The target, a TetR family transcriptional regulator from Myxococcota: MYEHFGGKEGLYAVVVDREMDYVVRRIAEAIGSGTPRERVEHASLAFLTYVRDHPDGFAVLSQDSPVTSTHGRMSSLLNDLAERVGHVFVEALREAGYDTKAAPIYAHALVGMVTFVGKWWTDARSPRIEEVAKHMSALAWMGLRHLPKQPKLGSGRA

The starting design, an 89-residue minibinder: DDDDDDDDDDADRIFELVFSLLFVLLVLVIAKNNGKSSEDIISIAERALSTFKKYFEEEAKKNDDDDDDVKKIINIISSFFVIIISLFQ

Modelled complex:
């Protein structure tokens, strides 16, 4: 699509915007069809598709270059993200009737799983992202949805 | 009965929402690392969160959910938006 006559620079900007908008739209569209579990699988696939197409940007999330970081907070972005997601998990668990003390554990586990699987896949390039999305979302869903509302430590020892 | 199936359906929606919003958040972080401006990221985030909000409001009408159930969902969506603002502004 021409923008005036600045063609090349305008076209590049349009392509970049459309790619991110497409992935975000795919995640939002997954909400509207199927079961909640299937929607999470489709959202996982959309995310992994974006990772496949932007491996360098993803590498920063996994802190592949901590020495070259211009600021320590950028190299620890995943920790900041997990803590912020943890606060939302507190709210989510409370609203679902769950004990909230474990929210930081769940947030770190979820952020860690998704980012580590994504990084591992960018190096391995197999299996297909459809299979990765299927298994990653299944593991996360089965873990989260089968949490007891008041989890107990050492279930056989008390 | 010590298992309440009604609560399980609410938990499904809440965990689906959190999981999907986490994926959106991670995409936005990657885009920032690729040089996308904070203005563009926040604009796309607003559109995405509006889409989530619209979907869950429509589901609430279909299910005759209480206003409190809808408010729970909206609060979670708003909390994610606060995260996005604080990360990118």
């Amino acid at each position: 699509m021409y923008e005036h006559f600045g063609g090349k620079e305008g076209l590049y900007a349009v392509v970049v915007d459309r790619e991110m908008d497409y992935v975000v739209r795919r995640i939002a569209e997954a909400i509207g069809s199927g079961t909640p579990r299937e929607r999470v699988e489709h959202a996982s696939l959309a995310f992994l598709t974006y990772v496949r197409d932007h491996p360098d940007g993803f590498a920063v999330l996994s802190q592949d270059s901590p020495v070259t970081s211009t600021h320590g907070r950028m190299s620890s972005l995943l920790n900041d993200l997990a803590e912020r997601v943890g606060h939302v998990f507190v709210e989510a668990l409370r609203e679902a009737g769950y004990d909230t003390k474990a929210a930081p554990i769940y947030a770190h586990a979820l952020v860690g799983m998704v980012t580590f699987v994504g990084k591992w896949w960018t190096d391995a390039r197999s299996p297909r992202i459809e299979e990765v999305a299927k298994h990653m979302s299944a593991l996360a869903w089965m873990g989260l949805r089968h949490l007891p509302k008041q989890p107990k430590l050492g279930s056989g020892r008390a | 009965d010590d298992d309440d199936d009604d609560d399980d359906d609410d938990a499904d929606r809440i965990f689906e929402l959190v999981f999907s919003l986490l994926f959106v958040l991670l995409v936005l972080v990657i885009a920032k690392n690729n040089g996308k401006s904070s203005e563009d990221i926040i604009s796309i985030a607003e559109r995405a969160l509006s889409t989530f909000k619209k979907y869950f409001e429509e589901e609430a009408k279909k299910n005759d959910d209480d206003d409190d159930d809808v408010k729970k969902i909206i609060n979670i969506i708003s909390s994610f938006f606060v995260i996005i603002i604080s990360l990118f502004q």

The site is largely helical, with a hydrophobic centre around target Val40, Phe47, Leu110 and Val114, bordered by charged residues including Asp17, Arg39 and Arg145. Binder helix 1 runs through this centre, while helices 2 and 3 meet its flanks. All structures and binding outcomes here come from computation rather than experiment.

## Trial 1: Leu26 and Ile76

With Leu26 to Val and Ile76 to Val, the binder is predicted to be on par with the starting design. The shorter Val26 loses target Leu81 but keeps Phe47, Val114 and Thr115, which may be enough. Binder Val76 leaves target Ala92 and only grazes Val88. The starting sequence remains the working design.

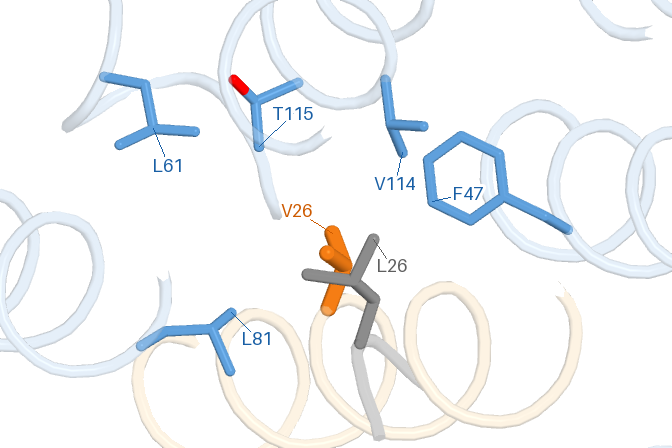
Binder Leu26 to Val near target Phe47, Leu81, Val114 and Thr115, with the old side chain gray, the new one orange and target residues blue. Only one of the repeated predictions is pictured each time, with dashes for its possible hydrogen bonds; the description keeps to bonds found in a majority of the models.

## Trial 2: Val27 and Lys36

Val27 to Ala and Lys36 to Glu leave modelled binding about as tight as before. Binder Ala27 still reaches target Tyr50. Binder Glu36 replaces a salt bridge to target Asp17 with neighbouring like charges, so that bridge seems to contribute little. Neither mutation is kept.

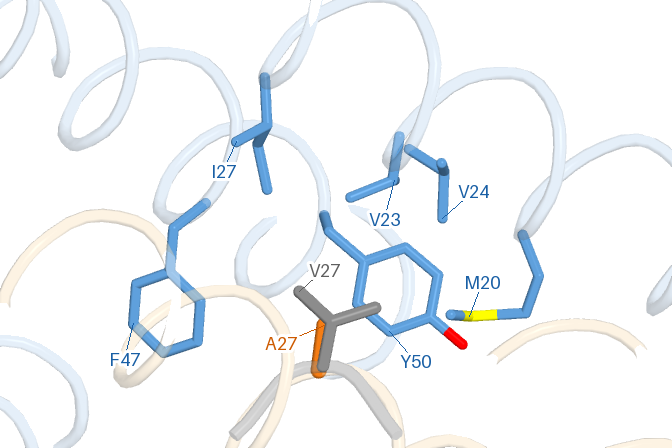
Binder Val27 to Ala, with target Val23, Phe47 and Tyr50.

## Trial 3: Asp12 and Tyr55

For Asp12 to Glu and Tyr55 to Glu, predicted affinity shows no real departure from the working design, which stands. Binder Glu12 keeps target Trp141 but loses Pro36 and the Arg145 salt bridge. Binder residue 55 moves from target Ile31 and Gly32 to Glu29. Both positions appear tolerant.

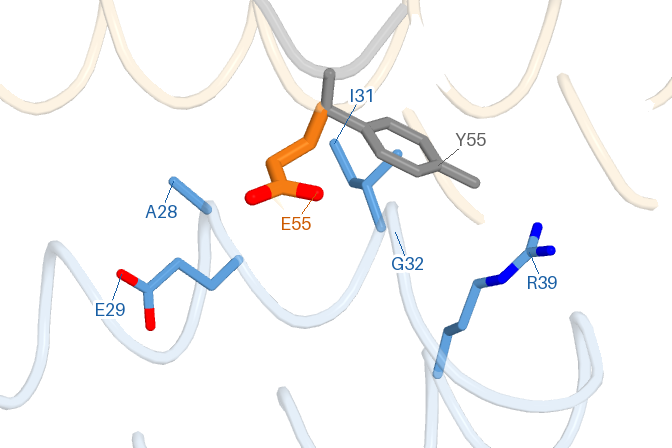
Binder Tyr55 to Glu, with target Glu29, Ile31 and Gly32.

## Trial 4: Leu28 and Lys62

Leu28 to Phe and Lys62 to Arg make a better predicted binder. Where binder Leu28 only brushes target Met20, the larger ring rests against both Met20 and Val24. Binder Arg62 hydrogen bonds to the backbone of target Gly32, whereas the lysine has no steady partner. Either the fuller hydrophobic cover or the new bond could explain the gain, and both mutations enter the working design.

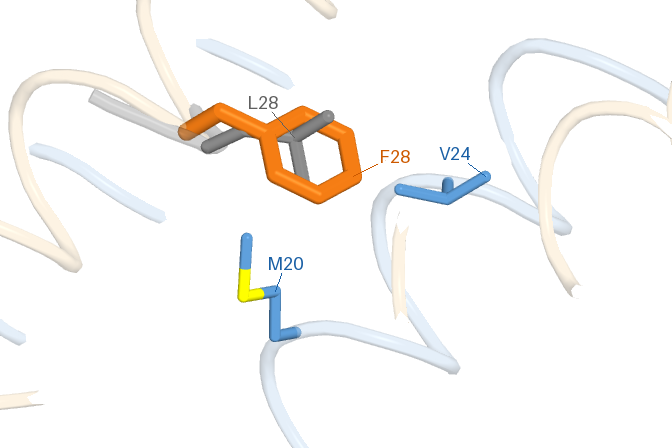
Binder Leu28 to Phe, with target Met20 and Val24.

## Trial 5: Asn33 and Phe52

With Asn33 to Phe and Phe52 to Ser, binding is modelled as far looser. Binder Phe33 reaches target Val60, Leu61 and Leu77 but gives up a hydrogen bond to the Gly57 backbone. Binder Phe52 covers target Val24, Ile27, Ala28 and Ile31, while the small, polar serine scarcely reaches Ala28. Uncovering that patch is a plausible cause, though the bulk at position 33 may share the blame. Both are dropped.

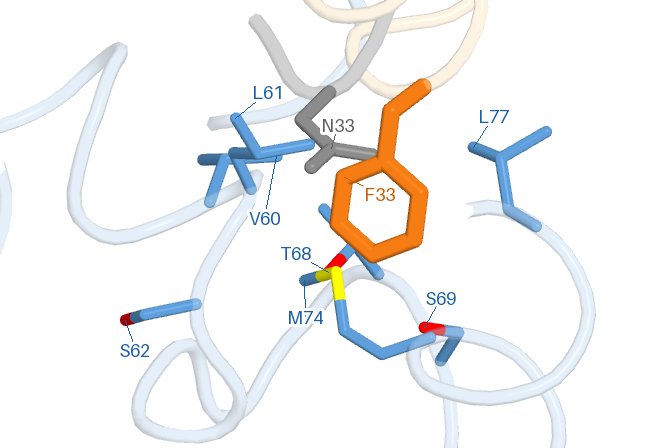
Binder Asn33 to Phe, with target Val60, Leu61 and Leu77.

## Trial 6: Asn33 and Thr51

Asn33 to Gly and Thr51 to Leu bring an improvement in predicted affinity. Glycine also surrenders the bond to the target Gly57 backbone, but here binder Asn34 takes it over. Binder Leu51 lies against target Arg25, which threonine hardly reaches. The gain may come from adding contact while keeping that backbone satisfied. Both mutations are carried forward.

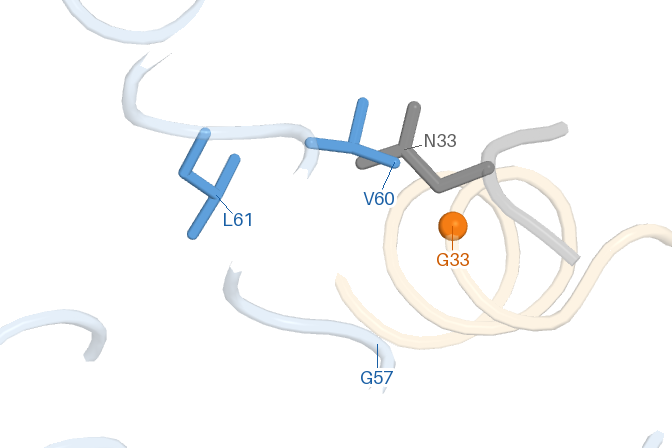
Binder Asn33 to Gly, with target Gly57, Val60 and Leu61.

## Trial 7: Lys36 and Ile44

Lys36 to Glu and Ile44 to Trp give a binder expected to match the working design. Binder Glu36 leaves target Asp17 and hydrogen bonds to target Tyr12. Binder Trp44 keeps target Val16 and Met20 and adds a hydrogen bond to Asp17. Lost contacts at binder Val24 and Ala31 may offset these additions, and the pair is set aside.

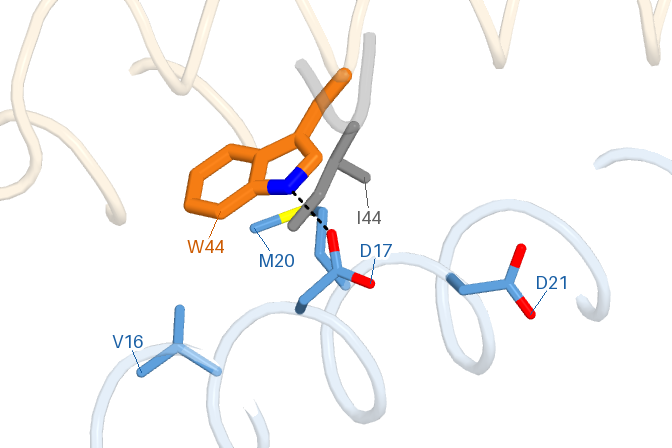
Binder Ile44 to Trp, with target Val16, Asp17 and Met20.

## Trial 8: Phe52 and Ile76

Phe52 to Tyr and Ile76 to Val loosen predicted binding and are not kept. Binder Tyr52 retains target Ala28 and Ile31 but loses Ile27, while binder Val76 withdraws from target Glu91 and Glu95 and only skims Ala92. Since Val76 is tolerated in trial 1, albeit in another background, suspicion falls more on the tyrosine, whose hydroxyl may suit this nonpolar patch poorly.

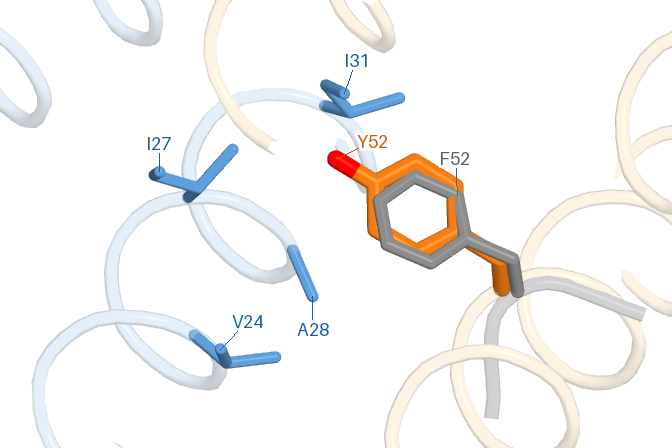
Binder Phe52 to Tyr, with target Ile27, Ala28 and Ile31.

## Trial 9: Phe23 and Ile30

For Phe23 to Leu and Ile30 to Leu, computed affinity improves on the working design. Binder Leu23 keeps target Ala43, Ser44, Phe47 and Val114, losing Met136. Binder Leu30 trades target Tyr50 for Phe47 while staying against Gly57 and Phe58. Both positions remain hydrophobic, so a better match of shape is the likely reason, though the contacts do not show which matters more. Both are adopted.

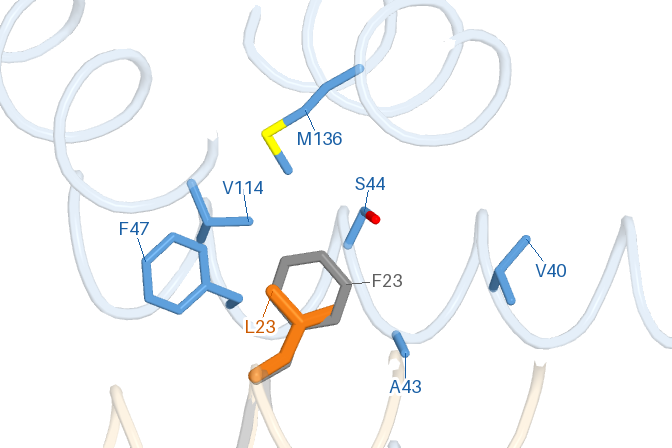
Binder Phe23 to Leu, with target Ala43, Phe47, Val114 and Met136.

## Trial 10: Glu16 and Glu59

With Glu16 to Tyr and Glu59 to Asp, the binder is predicted to be about equal to the working design. Binder Tyr16 exchanges the salt bridge to target Arg39 for a hydrogen bond, gaining Ile31 but losing Val40 and Trp141. Binder Asp59 preserves its own salt bridge to that arginine, which may cushion the change. Neither is retained.

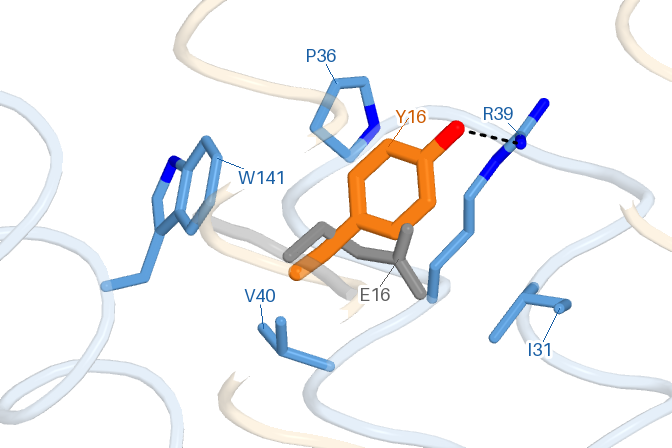
Binder Glu16 to Tyr, with target Ile31, Pro36 and Arg39.

## Trial 11: Asp12 and Ala31

Asp12 to Tyr and Ala31 to Val make modelled binding looser, and both are discarded. Binder Tyr12 touches target Pro36, Trp141 and Arg145 without the salt bridge, a loss already tolerated in trial 3. Binder Val31 keeps target Met20 and adds Tyr50. The extra bulk may unsettle helix 1, since binder Ile14 loses target Glu95 and Ala96, but the contacts give no clear cause.

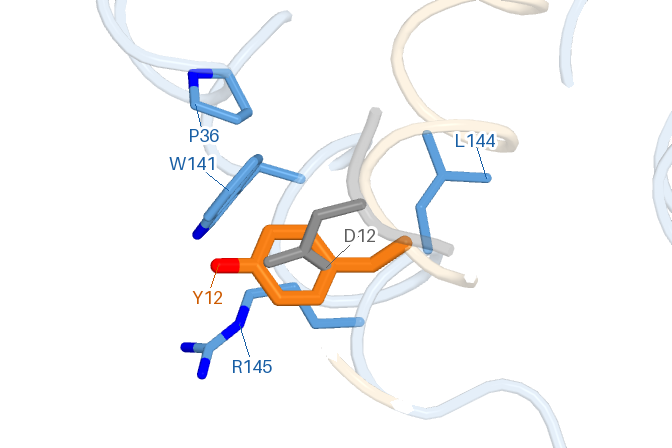
Binder Asp12 to Tyr, with target Pro36, Trp141 and Arg145.

## Trial 12: Phe28 and Phe80

Phe28 to Tyr and Phe80 to Pro cause a steep decline in predicted affinity. The binder shifts, and its Tyr28 leaves target Met20 and Val24 for Leu61, Leu81 and a hydrogen bond to Asp80. Binder Pro80 loses target Val88 and, lacking a backbone amide hydrogen, may distort helix 3. Either mutation could drive the shift, and neither is kept.

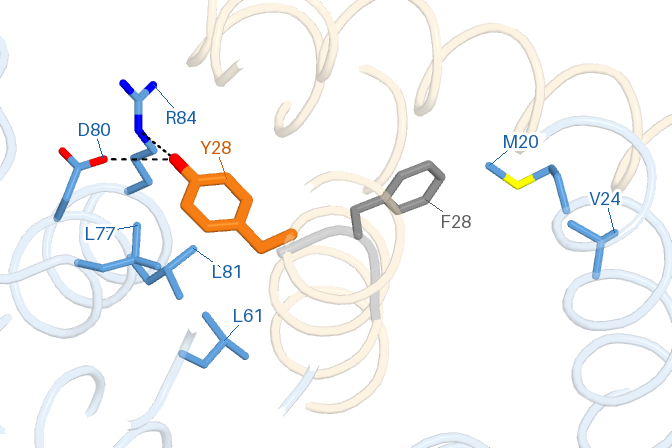
Binder Phe28 to Tyr, with target Met20, Val24, Leu61, Asp80 and Leu81.

## Trial 13: Phe19 and Val24

Phe19 to Met and Val24 to Asn yield a far poorer predicted binder, which sits differently on the target. Binder Phe19 nestles among target Val40, Leu110, Met113, Val114 and Ala140, whereas methionine ends up by Ile31 and Ala43. Binder residue 24 moves from target Ile27 to Leu81 and Val85. Removing the ring, placing an amide on a hydrophobic face, or both probably undoes the original fit. The working design stands.

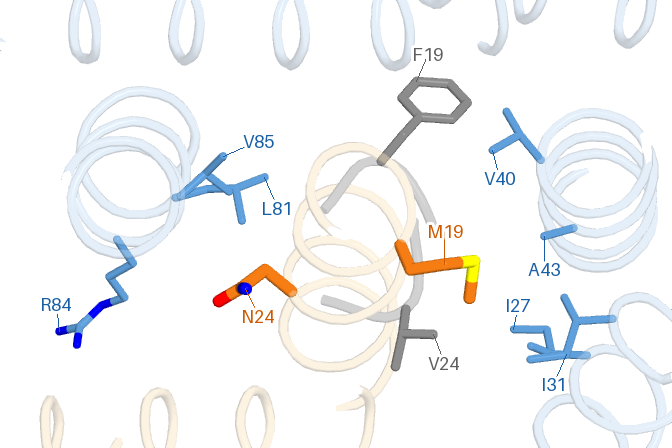
Binder Phe19 to Met and Val24 to Asn, with target Ile27, Ile31, Val40, Ala43, Leu81 and Val85.

## Trial 14: Phe15 and Ile83

With Phe15 to Asp and Ile83 to Leu, binding is expected to be looser. Binder Phe15 contacts target Leu93, Tyr98, Leu144 and Leu147, of which aspartate keeps only Leu144. Binder Leu83 retains target Arg84 and adds Val85, so the charge in a hydrophobic pocket is the likelier cause. Both are dropped.

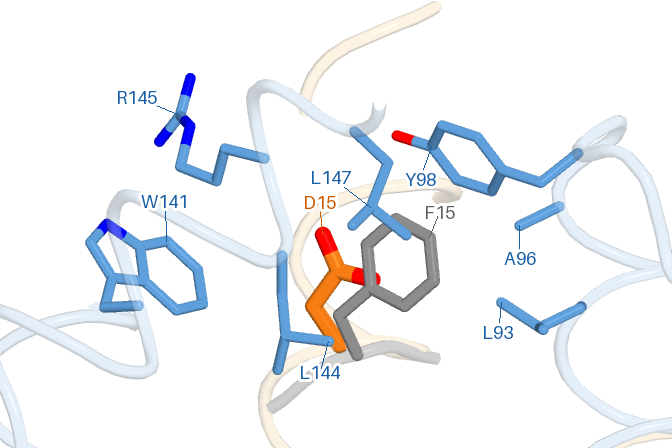
Binder Phe15 to Asp, with target Leu93, Tyr98, Leu144 and Leu147.

## Trial 15: Asp12 and Lys36

Asp12 to Leu and Lys36 to Gly leave computed affinity essentially unchanged. Binder Leu12 lies against target Trp141 and Arg145, while binder Gly36 makes only glancing contact with target Val16 and Asp17. Both positions lose their salt bridges, again suggesting that these are dispensable. The working design stays as it is.

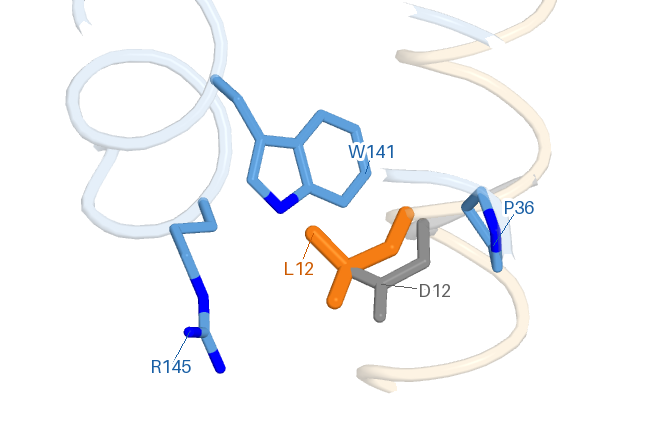
Binder Asp12 to Leu, with target Pro36, Trp141 and Arg145.

## The resulting design

The best design overall is the one from trial 9: DDDDDDDDDDADRIFELVFSLLLVLLVFVLAKGNGKSSEDIISIAERALSLFKKYFEEEAKRNDDDDDDVKKIINIISSFFVIIISLFQ

It carries Phe23 to Leu, Leu28 to Phe, Ile30 to Leu, Asn33 to Gly, Thr51 to Leu and Lys62 to Arg. It is predicted to bind far better than the starting design, and its interface is modelled with confidence.

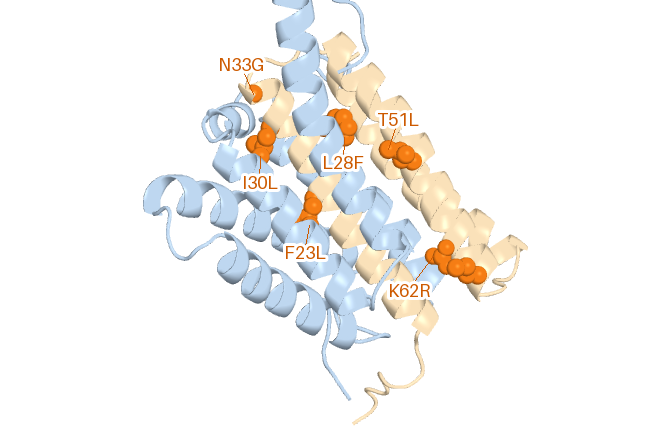
The whole final complex, with the target pale blue, the binder pale orange and side chains that differ from the start as orange spheres.

## What this target wants

The predictions favor a continuous hydrophobic surface on binder helix 1. Phe15 and Phe19 occupy the pockets around target Leu144 and Leu110, binder leucines 23, 26 and 30 gather around target Phe47, and binder Phe28 covers target Met20 and Val24. Further along, they favor a small binder residue 33, with Asn34 bonding to the target Gly57 backbone. On helix 2, the preferred residues are Phe52 against target Ile27 and Ile31, and binder Leu51 against target Arg25. Binder Arg62 is less certain, since its hydrogen bond is absent from the final model.

The salt bridges from binder positions 12 and 36 appear optional, and smaller nonpolar residues are tolerated at 26 and 27. The predictions argue against charge at binder position 15, loss of the ring at 19, polar groups at 24, 28 or 52, a bulky ring at 33, added bulk at 12 and 31 together, and proline at 80. Because every trial pairs its mutations, each of these single-position preferences is an inference.